The target is a host attachment protein from Roseobacteraceae, possibly a single domain of it: MKPVVTWIVLANAREARVVAHHGPGKGLVELPEQRWRAEKAPQPRDRAGVGHSIAGPGIAAVEQSDAQLHIDTRFAQDIVRRLGRSLDAKHFERLVLVAGPHMLGLLRAHLTDRLRDVITGEIVKDLSTQPMDVLEARLGDVIAV

The starting design is a 64-residue minibinder: DDDDDDDDEKEITIRFKNKNGRWKTFRVDSDEVSDPDALDILLIRLEFADDPDKARKRIEELLQ

Co-folded model of the target and the binder:
Amino acid sequence: MKPVVTWIVLANAREARVVAHHGPGKGLVELPEQRWRAEKAPQPRDRAGVGHSIAGPGIAAVEQSDAQLHIDTRFAQDIVRRLGRSLDAKHFERLVLVAGPHMLGLLRAHLTDRLRDVITGEIVKDLSTQPMDVLEARLGDVIAV
Amino acid sequence: DDDDDDDDEKEITIRFKNKNGRWKTFRVDSDEVSDPDALDILLIRLEFADDPDKARKRIEELLQ
């Protein structure tokens, strides 16, 4: 019998990656095909070479905040859709979400029931930028019995 | 509605589903637990879901 495969999604609002855990003593294996990046916000610099030419900085900051939230939401939706396809393809049996409060909230808001059923853990922290050699070295000492 | 400062950055919240299907929450001080340690703690809880005392002992060894 194969060990249960757990996918650990390490995400923030700009990027996500997937690390697989294949059972005790196996460590973590990053899945390079499962690296995802958010869209960049529209940049008006191409048109003027100078920043925004709108009426005031307060209006520009509000519009940028709304645009960023929309991009973050679309990225969360994209992550959920990709995870759903991989779950349907039986690439994993359990799911762990690792993200800071903002991105985890967006992901939770868009999870399907099928994905919610297989989530077994969550860490409310942005670990998406941690080097894999740091993550892998710790598991051998802690879990490898 | 601006995003408020969230003091959750001082605590790392770890949630896991035990063998009975119930969610448990484990909060650690971010000053005492490094970012990689939080992942190791979760994986220990998942690995030893049937033996909470063994999980606790392994976490204590991790954190010294």

The site has two parts. The binder's first strand pairs with the target stretch from T120 to K125, with binder T13, R15 and K17 making backbone hydrogen bonds to target V124, E122 and T120, respectively. Binder W23 reaches over from the second strand to cover target I119, T120 and G121. Alongside, the binder's first helix sets L39, L42 and L43 on a hydrophobic surface that includes target I8, V96, I123 and L139. On that helix, D35 forms a salt bridge with target K125, while D37 and D40 both pair with target R138. The second helix adds R58 and L62, against target V145 and V142.

All structures and binding changes described here are computed predictions, not experimental observations. Each design is made from, and compared with, the best one so far, called the reference.

With R15K + R58L, predicted binding to the target drops. In the reference, binder R15 forms a salt bridge with target E122, despite the like charge of target R108 nearby, and binder R58 rests against target V145. The variant cannot be placed reliably on the target, so its contacts offer no explanation, and neither change can be singled out.

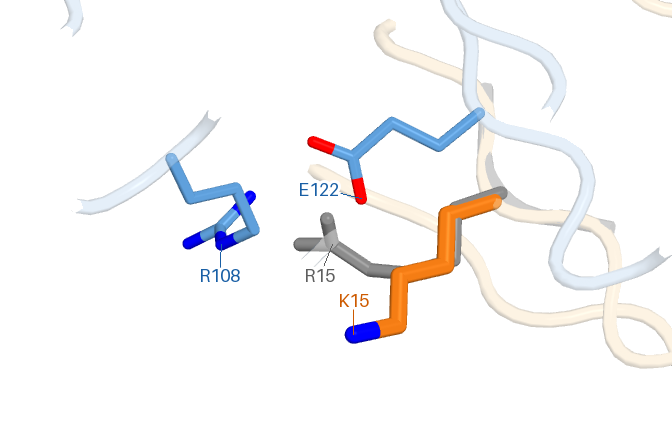
R15K is shown with target R108 and E122, with the old side chain in gray, the new one in orange and target residues in blue. Only one of the repeated predictions is pictured each time, with dashes for its possible hydrogen bonds; some don't hold up in repeat predictions, and the text doesn't count them.

The L42W + L62W variant is predicted to bind far less strongly than the reference. Binder L42 ordinarily sits against target V96, G121 and I123, and binder L62 against target V142. No dependable pose emerges with the two tryptophans. A plausible reading is that at least one indole ring is too large for the space a leucine fills.

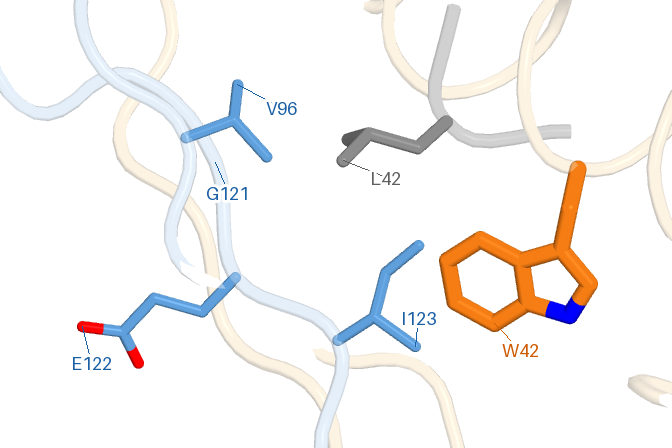
L42W is shown with target V96, G121, E122 and I123, with the variant laid onto the reference pose.

R15N + W23S probably impairs binding. Asparagine lacks the charge and reach that let binder R15 pair with target E122, and serine is too small to replace the tryptophan over target I119, T120 and G121. Either loss could matter, but the variant's position is too uncertain to tell.

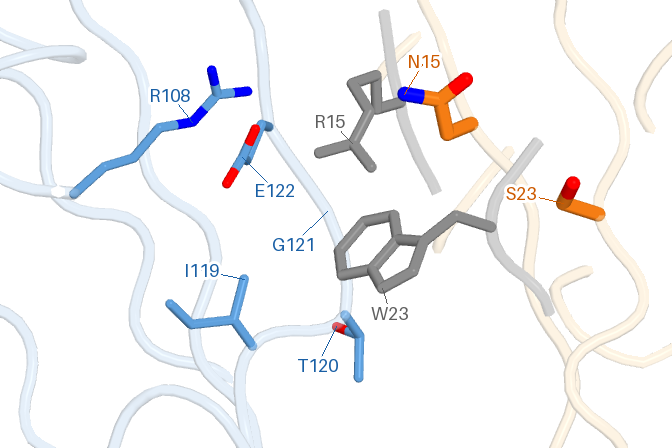
R15N + W23S is overlaid on the reference pose, beside target R108 and I119 through E122.

Following T13F, the modelled complex shows impaired binding. The backbone hydrogen bond to target V124 survives, but phenylalanine does not nestle against that valine as threonine does. The binder shifts and picks up contacts elsewhere, while its D37 loses the salt bridge to target R138 and its L39 leaves target I8 and I123. A bulky ring on the strand therefore seems to unsettle the neighboring helix.

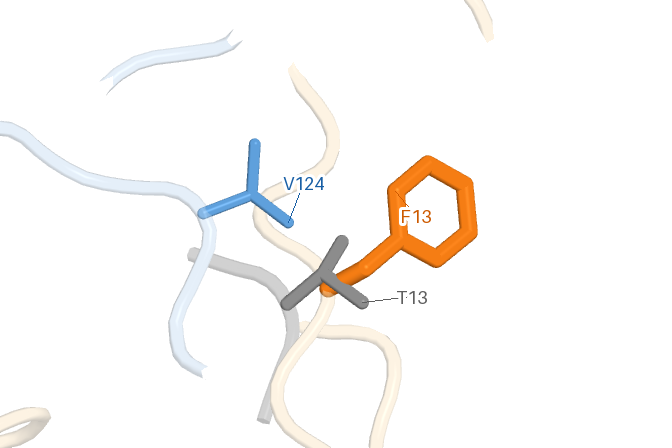
T13F is shown next to target V124.

The R15F variant's predicted affinity for the target decreases. Phenylalanine keeps the backbone hydrogen bond to target E122 and lies against both E122 and V124, but the salt bridge is gone, and binder R58 loses touch with target V145. This single change suggests that the charge pair is worth more than added nonpolar contact, even with target R108 close by.

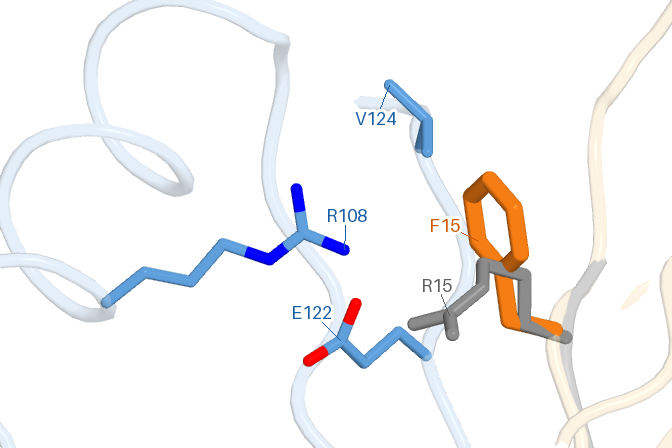
R15F is shown among target R108, E122 and V124.

According to the structural model, D37N + F48L decreases binding. At binder position 37, the salt bridge to target R138 becomes a hydrogen bond from a neutral amide. In the loop after the first helix, leucine fails to hold the contact that F48 makes with target V145. New contacts from binder L43 to target L28 and binder E47 to target H21 apparently do not compensate, though the cost cannot be divided between the two changes.

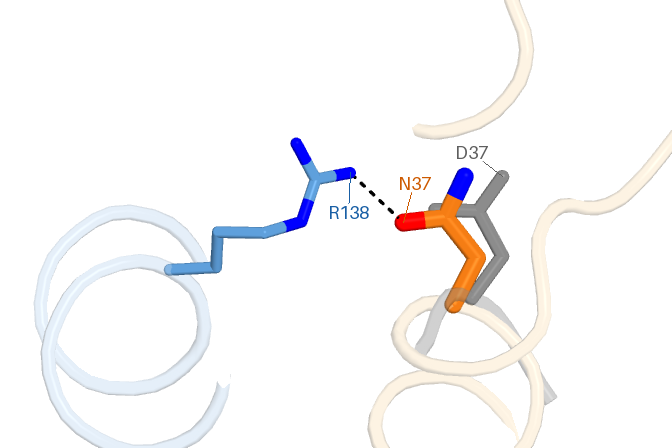
D37N is shown facing target R138.

Given L62W alone, computed binding drops. The tryptophan retains the leucine's contact with target V142 and also reaches target R138, so the contacts do not explain the decline. The loss is smaller than with L42W + L62W, which implies that L42W adds a penalty of its own in that pair.

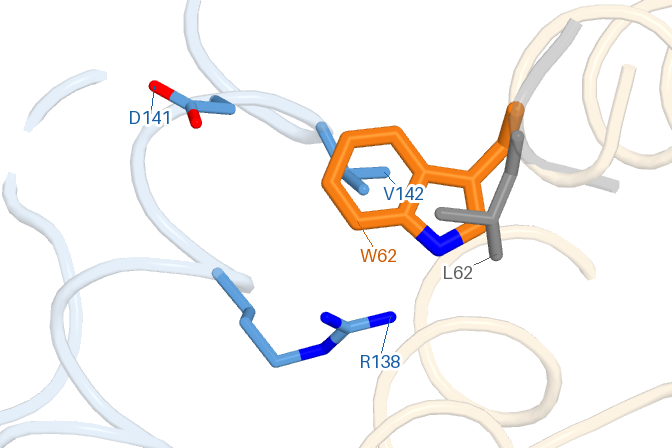
L62W is shown with target R138, D141 and V142.

The D40A variant is expected to bind more strongly than the reference. Binder D40 pairs with target R138 and lies against target L139, whereas alanine only grazes target L139 and V142. Giving up a salt bridge may pay here because a carboxylate is costly to strip of water beside hydrophobic residues, and binder D37 already offers the arginine a partner. Binder D35 also gains contact with target Q130. This design becomes the reference.

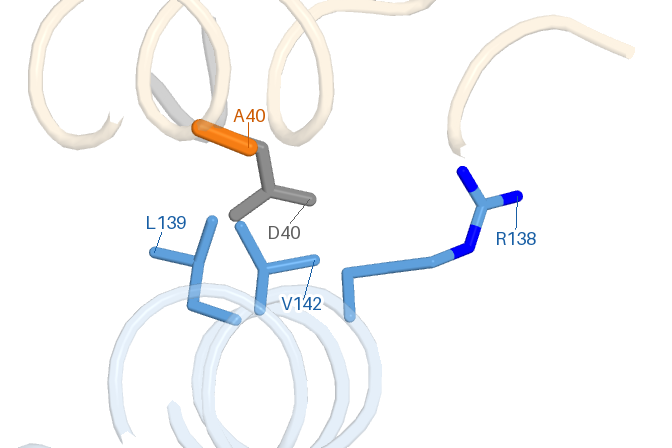
D40A is shown beside target R138, L139 and V142.

D7G probably makes no difference to binding. The position lies in the binder's acidic N-terminal tail, and neither aspartate nor glycine has a lasting contact with the target, which fits the neutral result. The change is not carried forward.

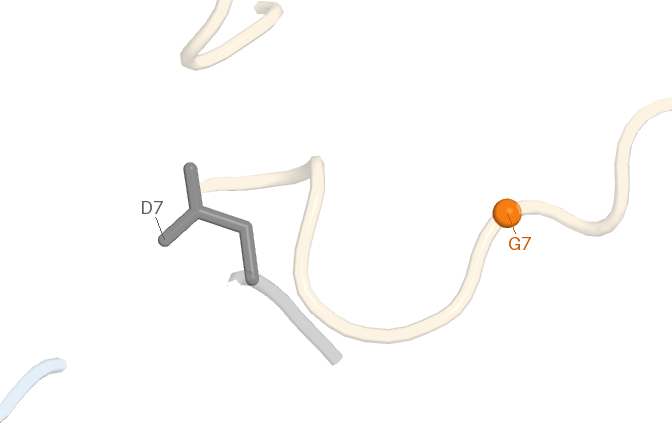
D7G is shown with the earlier binder laid onto the new pose and no target residue near enough to draw.

Following L39R, the complex shows greatly impaired binding in the prediction. In the reference, binder L39 is surrounded by target I8, I123 and L139, all aliphatic. The variant has no reliable pose, but the likely difficulty is that a long, charged side chain finds neither water nor a counter-charge in that patch.

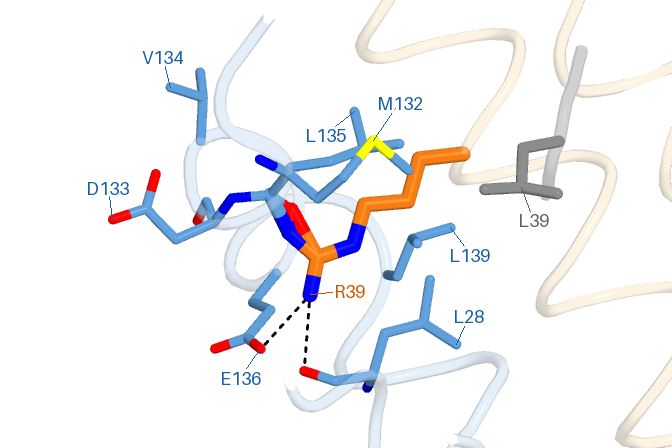
L39R is shown with target L28, M132 through E136, and L139.

The L42Y variant's computed affinity decreases sharply. Leucine fits against target V96, G121 and I123, while tyrosine finds no stable contact at all. Binder K17 also loses its hydrogen bond to the backbone of target I119, and binder P36 and L39 part from target R138 and L139, respectively. As with tryptophan, the space appears unable to take a large ring.

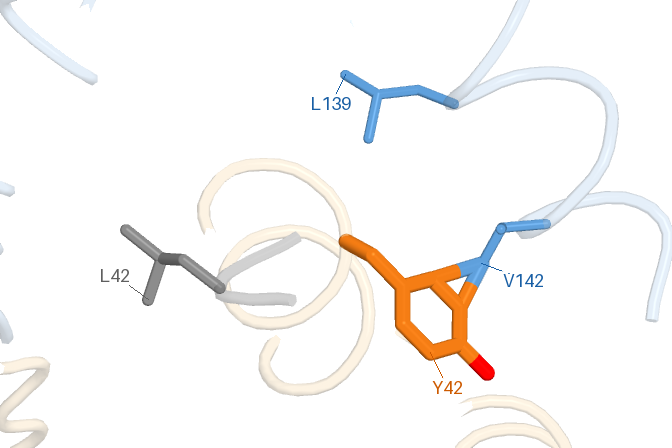
L42Y is shown near target L139 and V142, with the earlier binder superposed on the new pose.

In the structural model, R15K + L43R greatly decreases binding. Lysine keeps the backbone hydrogen bond to target E122 but not the salt bridge, so positive charge alone may not substitute for arginine. At binder position 43, arginine gives up target I8 and I143, stays against L139, and reaches target G27 and L28 while pairing with E136. Binder L39 loses target I8 too. The new salt bridge seems poor compensation for these losses, although neither change is tested alone.

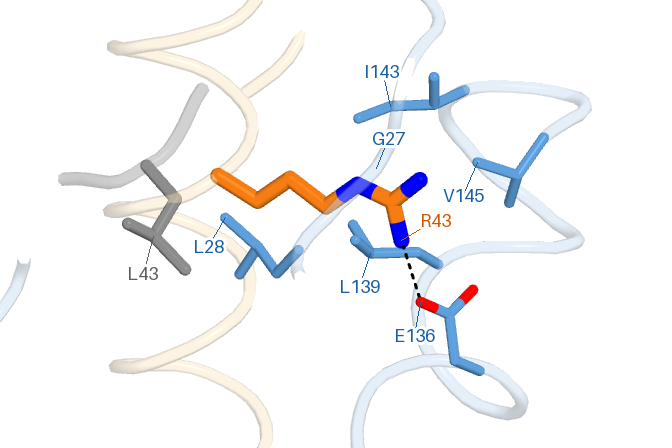
L43R is shown with target G27, L28, E136, L139, I143 and V145, with the earlier binder laid onto the new pose.

With L42F + L43F, predicted binding drops steeply. The binder takes a different pose, in which F42 meets target L139 instead of V96, G121 and I123, and F43 holds none of the leucine's contacts with target I8, L139 and I143. Both replacements are hydrophobic, which suggests that this face of the helix depends on size and shape as well.

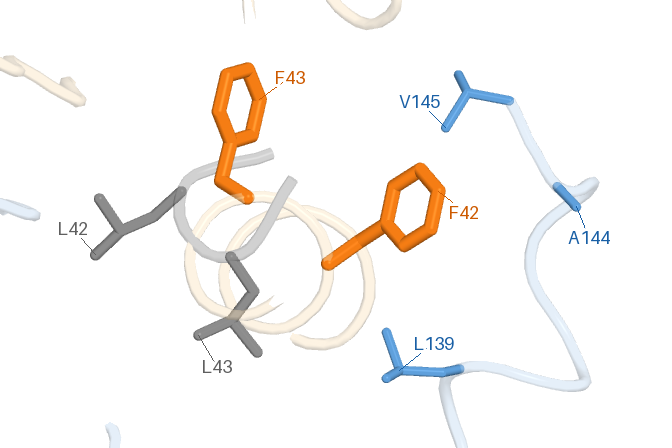
L42F + L43F is shown with target L139, A144 and V145, with the earlier binder superposed on the new pose.

The D35P + P36G variant is predicted to bind more strongly than the reference. Proline moves one place earlier at the start of the binder's first helix. Position 35 gives up its salt bridge to target K125 and hydrogen bond to target Q130, but stays against L127 and Q130 and adds target V134. Where binder P36 rests on target L135 and R138, glycine only brushes them and V134.

Further along, binder L43 gains target H21 and binder E47 gains target V145, while L39 and L43 shed some other hydrophobic contacts. The benefit may come from seating the proline ring on a largely nonpolar patch and letting the helix settle, but it belongs to the pair. Both changes join D40A in the reference.

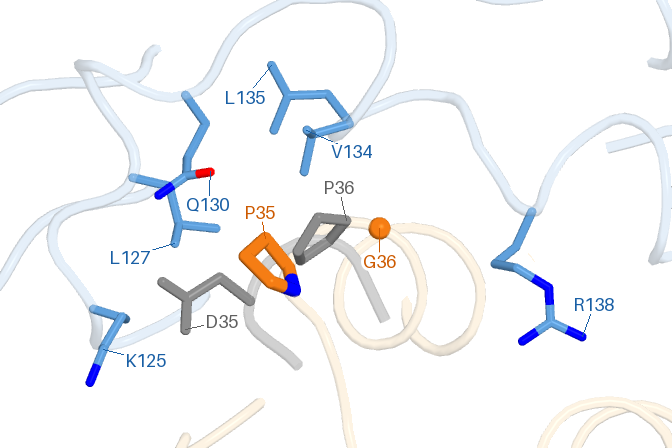
D35P + P36G is shown with target K125, L127, Q130, V134, L135 and R138.

The K17H variant's modelled affinity decreases. Strand pairing with target T120 persists, but histidine loses the lysine's packing against T120 and its hydrogen bond to the backbone of target I119. A long, flexible side chain ending in an amine seems better able to do both jobs than a short, rigid ring.

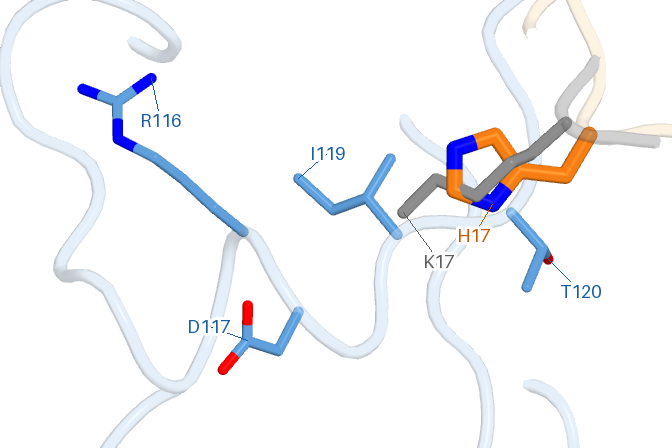
K17H is shown near target R116, D117, I119 and T120.

According to the structural model, L46I + R58L increases binding. Isoleucine, late in the binder's first helix, keeps the contact with target T120 and adds target R94. On the second helix, R58 has no persistent target contact in the reference, and the leucine replacing it lightly touches target A144. Better packing at 46, removal of a charge at 58, or both could account for the gain, and the pair is carried forward. The result also hints that R15K is the liability in the earlier R15K + R58L design, although the backgrounds differ.

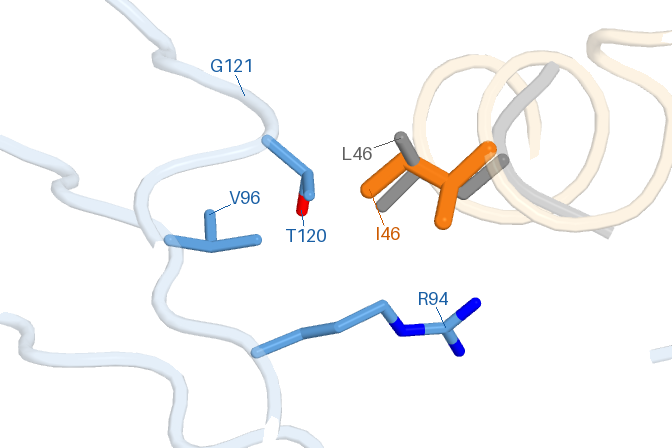
L46I is shown with target R94, V96, T120 and G121.

Given D5Y + L62I, predicted binding stays about level. Binder position 5, in the tail, does not engage the target with either side chain. At position 62, isoleucine remains against target R138, loses a backbone hydrogen bond to it and gains contact with target V142, which may amount to an even trade. The reference is unchanged.

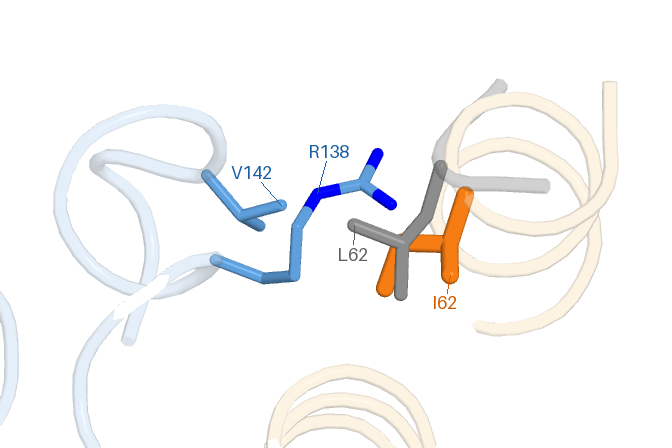
L62I is shown beside target R138 and V142.

The D37F + L43V variant is expected to bind far less strongly than the reference. Phenylalanine lies against target R138 but cannot replace the aspartate's salt bridge. The shorter valine keeps target H21 and L139 while exchanging target V145 for L28. Both designs that remove the charge of binder D37 fare worse, as do all that replace L43, but each carries a second change, so the blame remains uncertain.

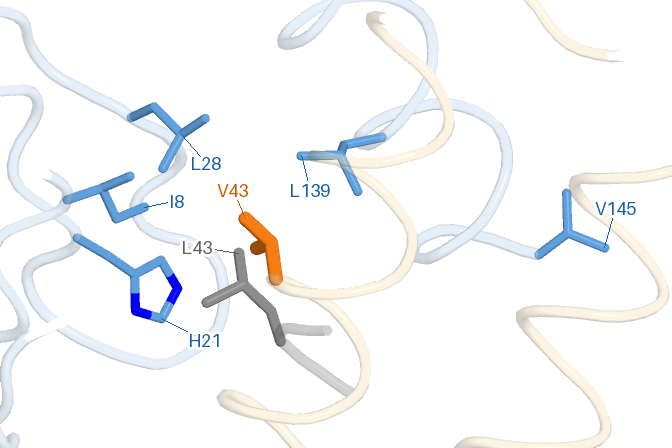
L43V is shown among target I8, H21, L28, L139 and V145.

The best design overall carries D35P + P36G + D40A + L46I + R58L. It is predicted to bind far better than the starting design, and its interface is modelled with confidence. Its sequence is: DDDDDDDDEKEITIRFKNKNGRWKTFRVDSDEVSPGDALAILLIRIEFADDPDKARKLIEELLQ

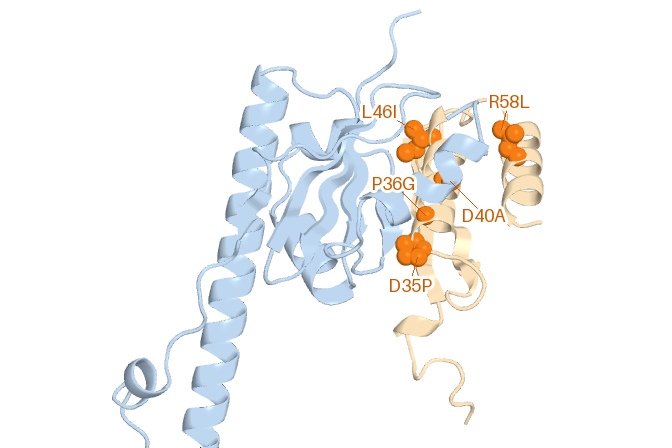
The whole complex is shown with the target in pale blue, the binder in pale orange and the side chains that differ from the start as orange spheres.

The predictions favor a binder that pairs a strand with target T120 through V124 and lays a helix on the adjacent hydrophobic surface. On the binder strand, they prefer threonine at 13 against target V124, arginine at 15 for the salt bridge to target E122, and lysine at 17, which in the best design reaches the backbone of target R116. Single changes at these positions lower predicted binding even though the backbone hydrogen bonds survive. Binder W23 over target I119 through E122, D37 opposite target R138 and F48 near target A144 also look worth keeping, though that evidence comes only from paired changes.

The center of the binder helix favors medium-sized aliphatic side chains, with leucine at 39, 42 and 43. Every large predicted loss involves one of these positions, so the things to avoid are arginine at 39, aromatic rings at 42 and, less certainly, a charged, larger or smaller residue at 43. Improvement comes around this core, from a small, neutral alanine at 40, from proline at 35 together with glycine at 36, and from isoleucine at 46 together with leucine at 58. Binder position 62 accepts leucine or isoleucine better than tryptophan, and the changes tried in the acidic tail offer no predicted gain.